Minibinder design against a Penicillium transposable element protein

The starting design is an 88-residue minibinder that lays two helices, and the loop between them, against a largely helical protein from a Penicillium transposable element. All structures and effects described here are predictions from a structural model and have not been verified by measurement.

Target sequence: MKLILSHHHHTSITMPSTQLTQVPQSVLDLSGDLEELVYTKAAIGIYDRTMLAIVNPTTTPMELNLHHGSWLQAKSKVASLHRSIVADFNRLPRQMKRTFVRANRLTLSEHGFRPSADNLEITRPGSRRAIALL

Starting binder sequence: SEREELIEKRREVLALIFKAFEILEEKARRRFPSDFGISASFRDRIREIVKLADILDELTHHSETDSDDFDKLYDEIEDFIREIRASD

The predicted pose of the binder on its target:
Amino acid sequence: MKLILSHHHHTSITMPSTQLTQVPQSVLDLSGDLEELVYTKAAIGIYDRTMLAIVNPTTTPMELNLHHGSWLQAKSKVASLHRSIVADFNRLPRQMKRTFVRANRLTLSEHGFRPSADNLEITRPGSRRAIALL
Amino acid sequence: SEREELIEKRREVLALIFKAFEILEEKARRRFPSDFGISASFRDRIREIVKLADILDELTHHSETDSDDFDKLYDEIEDFIREIRASD
């Protein structure tokens, strides 16, 4: 079973001529990263909750290795996504930064990001800047 | 044996949870953001999958769990998958 090992990056999208608006690539990258973070953290939660259901006398070494390997990859992916989200956000135009924070405030907060008061900066979870600003 | 049957049903439920999760991920990746926000439907469905995993964990740890408990959870997850697939 492949849950989180697949490359889930948002591919470059060519808009058809019938589209009314063009979405900037930076918005697509950021939204994709945030969706992948939500997905990846949920996968970690599922792995954590189901570890006992996997471990039993009939579980094969391959099953155990796949589960543990998937868990490790998800943890590493979360750290990478935290950095990518901040980087992608910093590339947004000012107007889009504010729009993005307003549209995603609950999701950002739930996942430990802290938007500045003017909605022009976000601080990733566990950064020293986030700690200092509290 | 009854113990072996319970272990096998537990594995089947777990596999189905992961299948539901894969289907949801695939659908989410094919969407384009039009309003800069992650859809509330996606977030709600992710929360539902996590709740199903919590139920599996509770059943695994409860001494009175039987085969019918796992069958019921399996059916609930199948209904959830059908709903995801139908929602397009």

The binder's first helix sets Leu14, Phe18 and Phe21 along the target's surface from Tyr39 to Thr50. The loop reaches target Val27, Leu34 and residues from Met96 to Asn104, while the second helix runs past target Val38, Arg49 and Leu52. Each mutant adds one binder substitution to the incumbent, the best design so far, and is compared with it.

Mutant 1. With Arg11Asn, predicted binding deteriorates. Arg11, on the first helix, hydrogen-bonds to target Thr59 and forms a salt bridge with target Glu63. Asparagine is short and neutral, so it probably cannot replace these links, and the mutant has no reliable placement on the target. Arg11 stays.

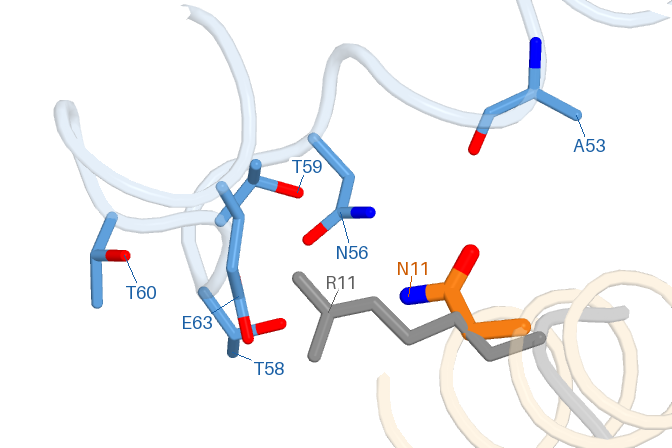
Arg11Asn near target Thr59 and Glu63, with the old side chain in gray, the new one in orange and target residues in blue. The close-ups each come from a single predicted structure, whose polar contacts are dashed; only those that persist from model to model count as bonds in the text.

Mutant 2. Carrying Phe36Asp, the binder is predicted to bind less readily. This loop phenylalanine rests against target Val27, Met96, Thr99 and Phe100, and its backbone hydrogen-bonds to target Asn104. No dependable pose emerges with aspartate, plausibly because a small charged group suits this mostly nonpolar patch poorly. Phe36 is retained.

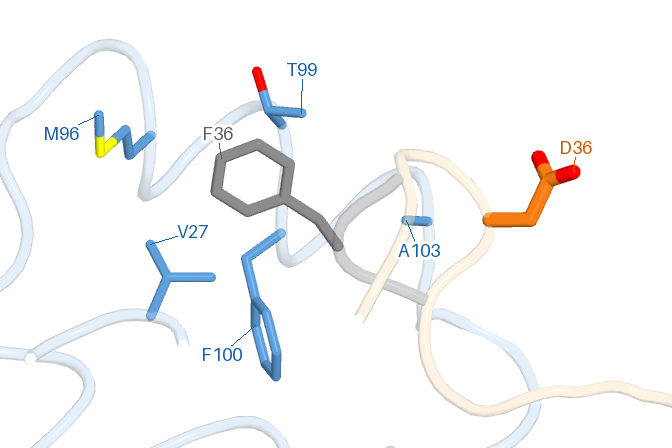
Phe36Asp, laid onto the earlier pose, by target Val27, Met96 and Phe100.

Mutant 3. If the binder undergoes Asp35His, the complex is expected to form about as readily. The loop aspartate only grazes target Ala103, and histidine only grazes target Ser31. The pose shifts, gaining contact with target Glu35 but losing links to target Thr59, Phe100 and Leu52. Neither side chain seems to contribute much, and Asp35 remains.

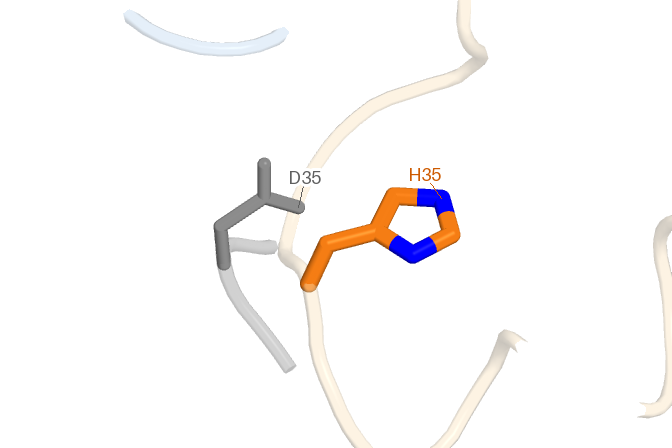
Asp35His, with no target residue close enough to be drawn.

Mutant 4. Ala53Arg is predicted to weaken binding. This second-helix alanine fits against target Ile46 and Arg49. Arginine likely crowds the spot and brings positive charge beside the target's own, and the binder's position becomes uncertain. Ala53 stays.

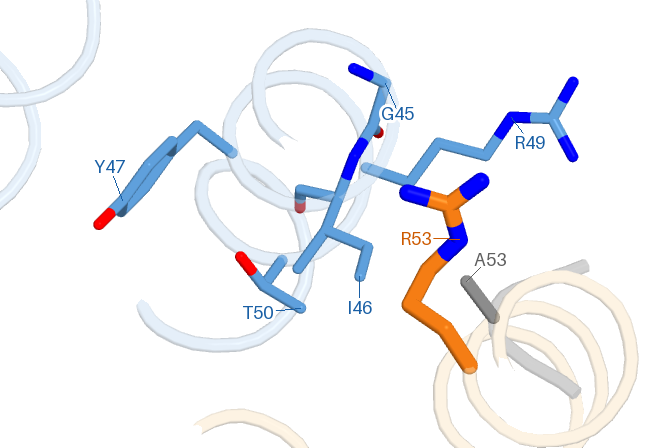
Ala53Arg beside target Ile46, Arg49 and Thr50.

Mutant 5. For Ile38Val, computed binding improves. Both loop residues touch target Leu34 and Glu35 and make a backbone hydrogen bond to target Asn104. In addition, binder Gly37 now bonds through its backbone to target Ser31, and binder Phe42 meets target Glu35. The smaller side chain may let the loop settle closer. This mutant becomes the incumbent.

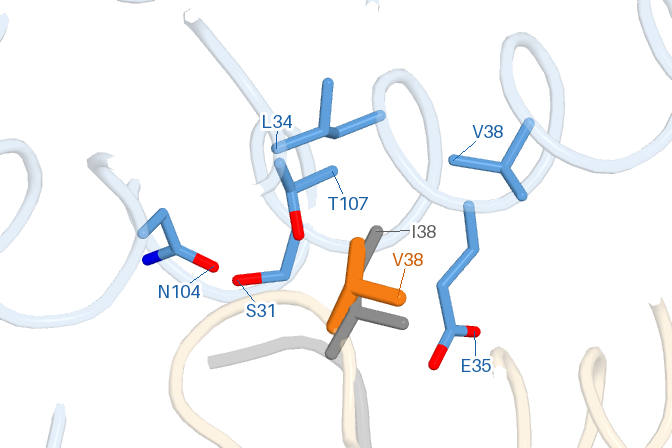
Ile38Val among target Leu34, Glu35 and Asn104.

Mutant 6. With Arg43Thr, the binder is expected to bind much as before. Arg43, on the second helix, hydrogen-bonds to target Thr107, whereas threonine keeps no lasting contact. That bond appears dispensable, but removing it gains nothing, so Arg43 is kept.

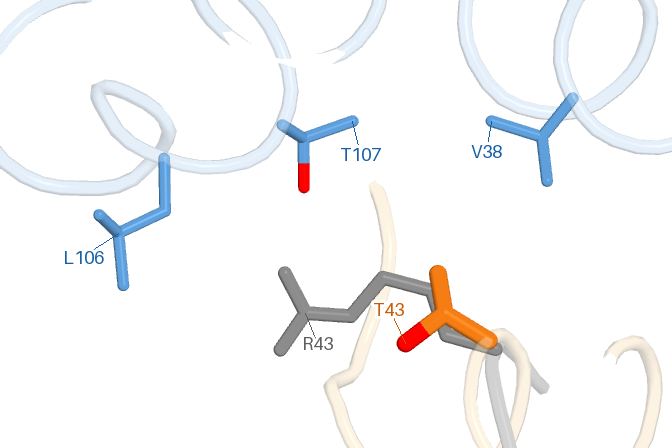
Arg43Thr near target Leu106 and Thr107.

Mutant 7. If Phe42Met is introduced, the complex is predicted to form far less readily. The second-helix ring lies against target Glu35 and Val38, and with methionine the binder finds no convincing pose. Both residues are hydrophobic, which suggests that the ring's broad, rigid shape matters. Phe42 stays.

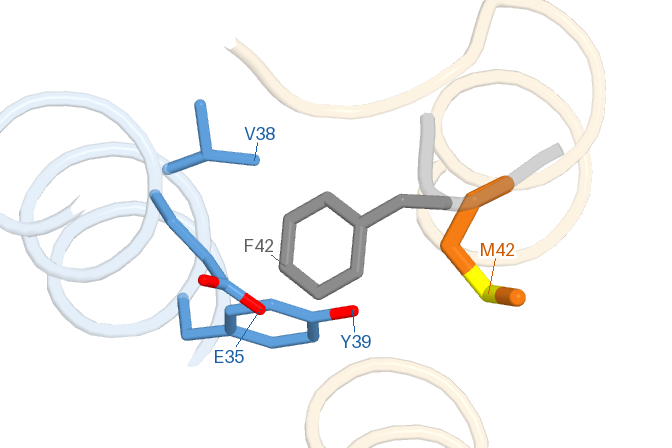
Phe42Met beside target Glu35, Val38 and Tyr39.

Mutant 8. Ala28Arg strengthens predicted binding. The first-helix alanine hardly reaches target Glu35, while arginine lies along both Glu35 and Glu36. A long, positive side chain plausibly complements this acidic pair. Binder Ser39 also gains a backbone hydrogen bond to target Glu35, though binder Glu25 loses its hydrogen bond to target Tyr39. The substitution is carried forward.

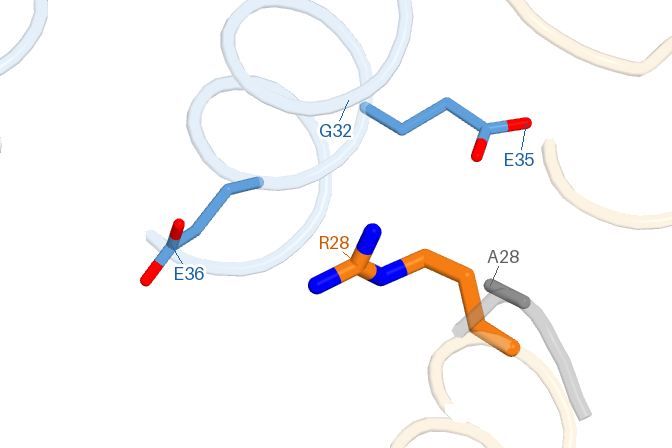
Ala28Arg next to target Glu35 and Glu36.

Mutant 9. For Ile7Leu, modelled binding is essentially unchanged. Early in the first helix, isoleucine brushes target Asn56 and Thr58, and leucine sits more fully against Asn56. This edge of the interface seems to accept either isomer. Ile7 remains.

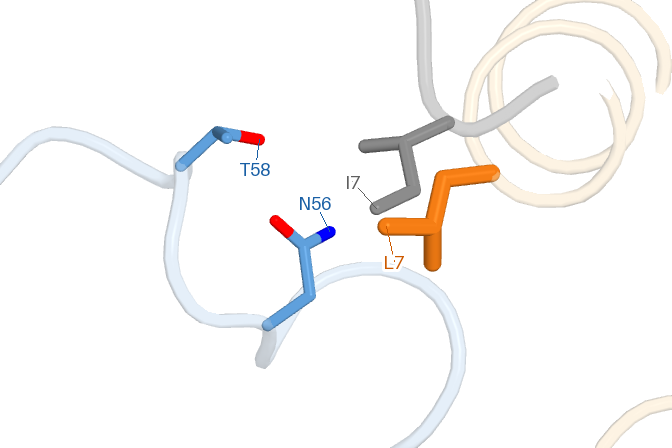
Ile7Leu near target Asn56 and Thr58.

Mutant 10. Bearing Asp54Leu, the binder is predicted to bind far less readily. Asp54, on the second helix, lies against target Arg49 and forms a salt bridge with it. Leucine cannot pair with that charge, a likely reason why the mutant lacks a trustworthy pose. Asp54 is retained.

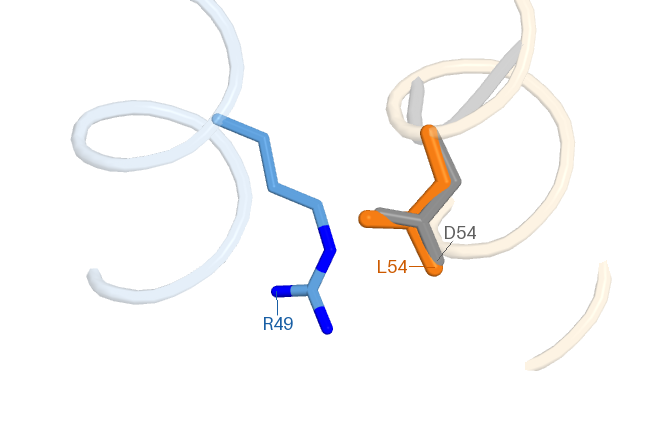
Asp54Leu, laid onto the earlier pose, beside target Arg49.

Mutant 11. If the binder takes Phe18Leu, the complex is expected to form about as readily. The first-helix ring presses on target Ile46 and Tyr47, which leucine only skims. Binder Ile17 and Ile7 gain contact with target Ile46 and Asn56 respectively, perhaps compensating, while binder Arg11 loses a hydrogen bond to target Thr58. Phe18 stays.

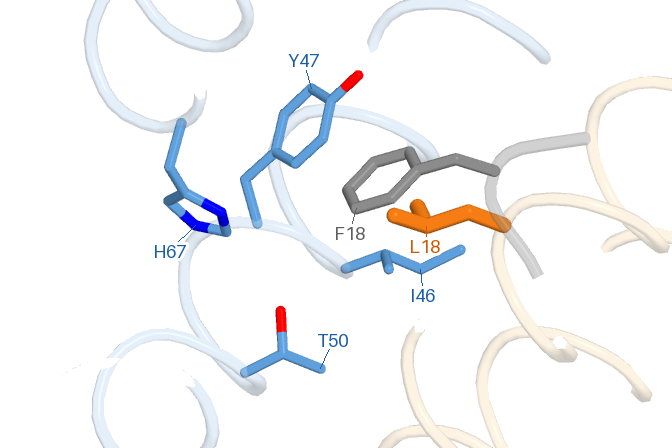
Phe18Leu by target Ile46, Tyr47 and Thr50.

Mutant 12. Arg47Lys leaves predicted binding about the same. The second-helix arginine forms a salt bridge with target Glu110, but lysine, though also positive, holds no steady contact. The bridge may matter little, or new contacts from binder Ile7 and Val38 may offset its loss. Arg47 is kept.

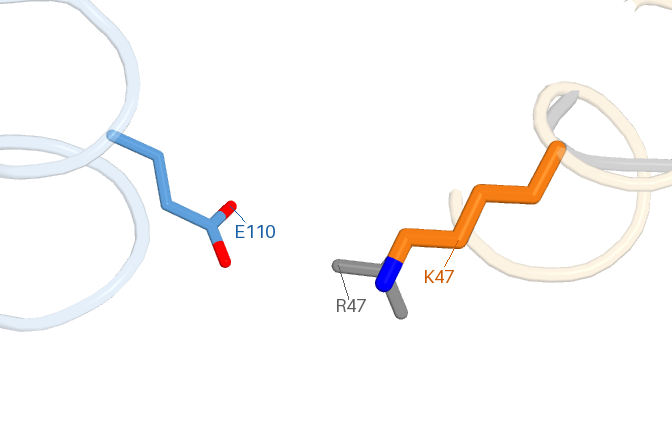
Arg47Lys near target Glu110.

Mutant 13. With Glu25Arg, computed binding holds roughly level. The first-helix glutamate leans on target Tyr39, whereas arginine forms a salt bridge with target Glu36 but approaches the like charge of target Lys77. Other links to target Thr58, Glu35 and Tyr39 disappear, so gains and losses may cancel. Glu25 remains.

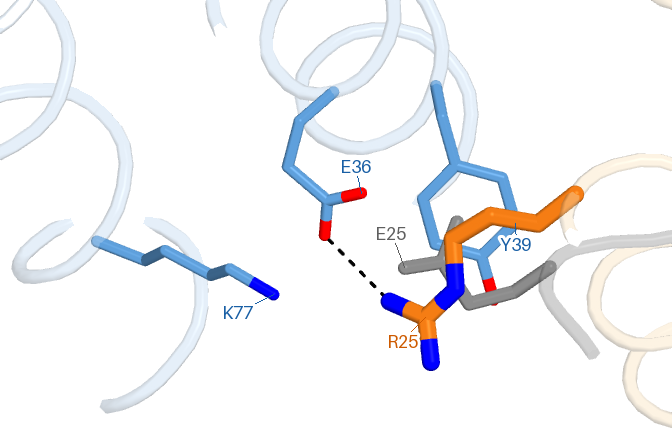
Glu25Arg among target Glu36, Tyr39 and Lys77.

Mutant 14. Given Ala53Asp, the binder is predicted to bind far less readily. In place of alanine's fit against target Ile46 and Arg49, aspartate makes a salt bridge and a backbone hydrogen bond with Arg49, but in a different pose. Since arginine also does poorly here, the position probably needs a small, uncharged residue. Ala53 stays.

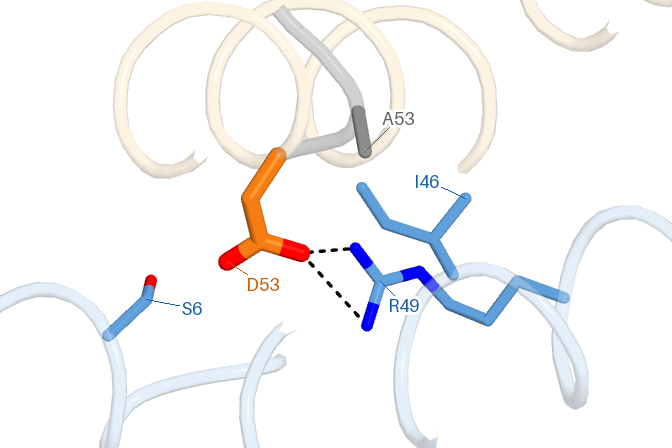
Ala53Asp near target Ile46 and Arg49, with the old binder laid onto the new pose.

Mutant 15. If the binder undergoes Glu22Gly, the complex is expected to form more readily. The first-helix glutamate has no stable target contact, and glycine just brushes target Tyr39. Binder Ile7 gains contact with target Asn56 and Pro57, and binder Arg10 bonds to the backbone of target Val55, while binder Ser39 loses its bond to target Glu35. Glycine usually destabilizes helices, and the contacts do not clearly explain the gain. This mutant is the new incumbent.

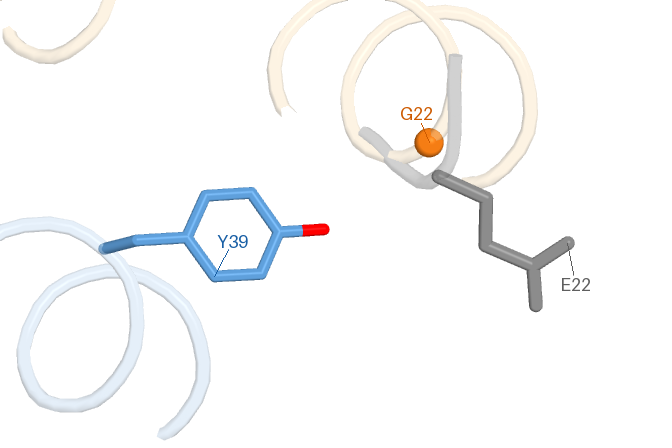
Glu22Gly near target Tyr39.

Mutant 16. Ile7Pro is predicted to weaken binding. Isoleucine now touches target Asn56 and Pro57, and proline keeps only Asn56. Because leucine is tolerated here, the cost may come from proline's shorter reach or its disturbance of the first helix. Ile7 is retained.

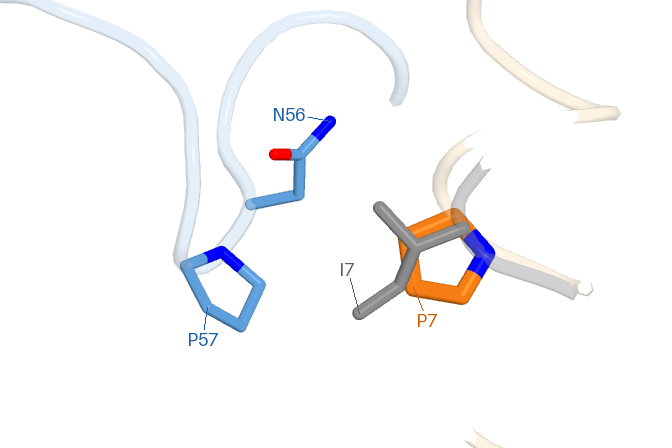
Ile7Pro beside target Asn56 and Pro57.

Mutant 17. For Asp57Gln, predicted binding improves. Both second-helix residues lie against target Arg49, and the only added contact is between binder Arg43 and target Thr107. Glutamine suits a helix better and removes a negative charge near target Asp48, but the contacts leave the cause open. The substitution is carried forward.

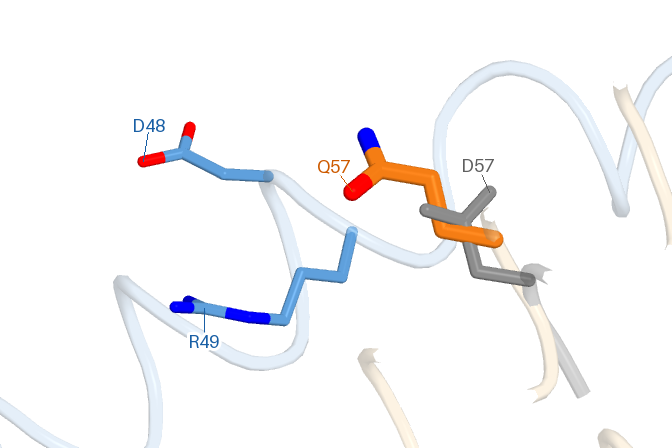
Asp57Gln near target Asp48 and Arg49.

The best design combines Glu22Gly, Ala28Arg, Ile38Val and Asp57Gln. It is predicted to bind far better than the starting design, with a confidently modelled interface in which binder Arg28 forms salt bridges with target Glu35 and Glu36.

Final binder sequence: SEREELIEKRREVLALIFKAFGILEEKRRRRFPSDFGVSASFRDRIREIVKLADILQELTHHSETDSDDFDKLYDEIEDFIREIRASD

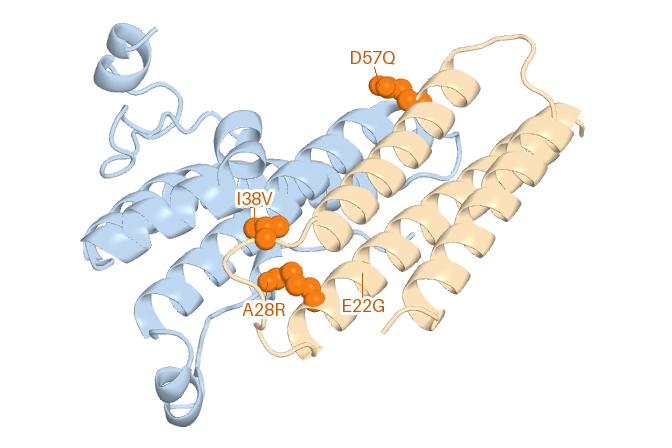
The final complex, with the target in pale blue, the binder in pale orange and side chains that differ from the start as orange spheres.

Against this target, the predictions favor aromatic rings at binder position 36, facing target Val27, Met96 and Phe100, and at position 42, against target Val38. They favor a compact valine at 38 and a small alanine at 53. Binder Phe21 also contacts the target extensively, though it is untested. The preferred charges are arginine at 11 for target Glu63, arginine at 28 for target Glu35 and Glu36, and aspartate at 54 for target Arg49. Glycine at 22 and glutamine at 57 are favored for less clear reasons, while positions 18, 25, 35, 43 and 47 tolerate the one alternative tried at each.

The predictions argue against charged residues at binder position 53, aspartate at 36, methionine at 42, proline at 7, and neutral replacements such as asparagine at 11 or leucine at 54. They also suggest that a new salt bridge is not enough when it displaces other contacts or changes the pose.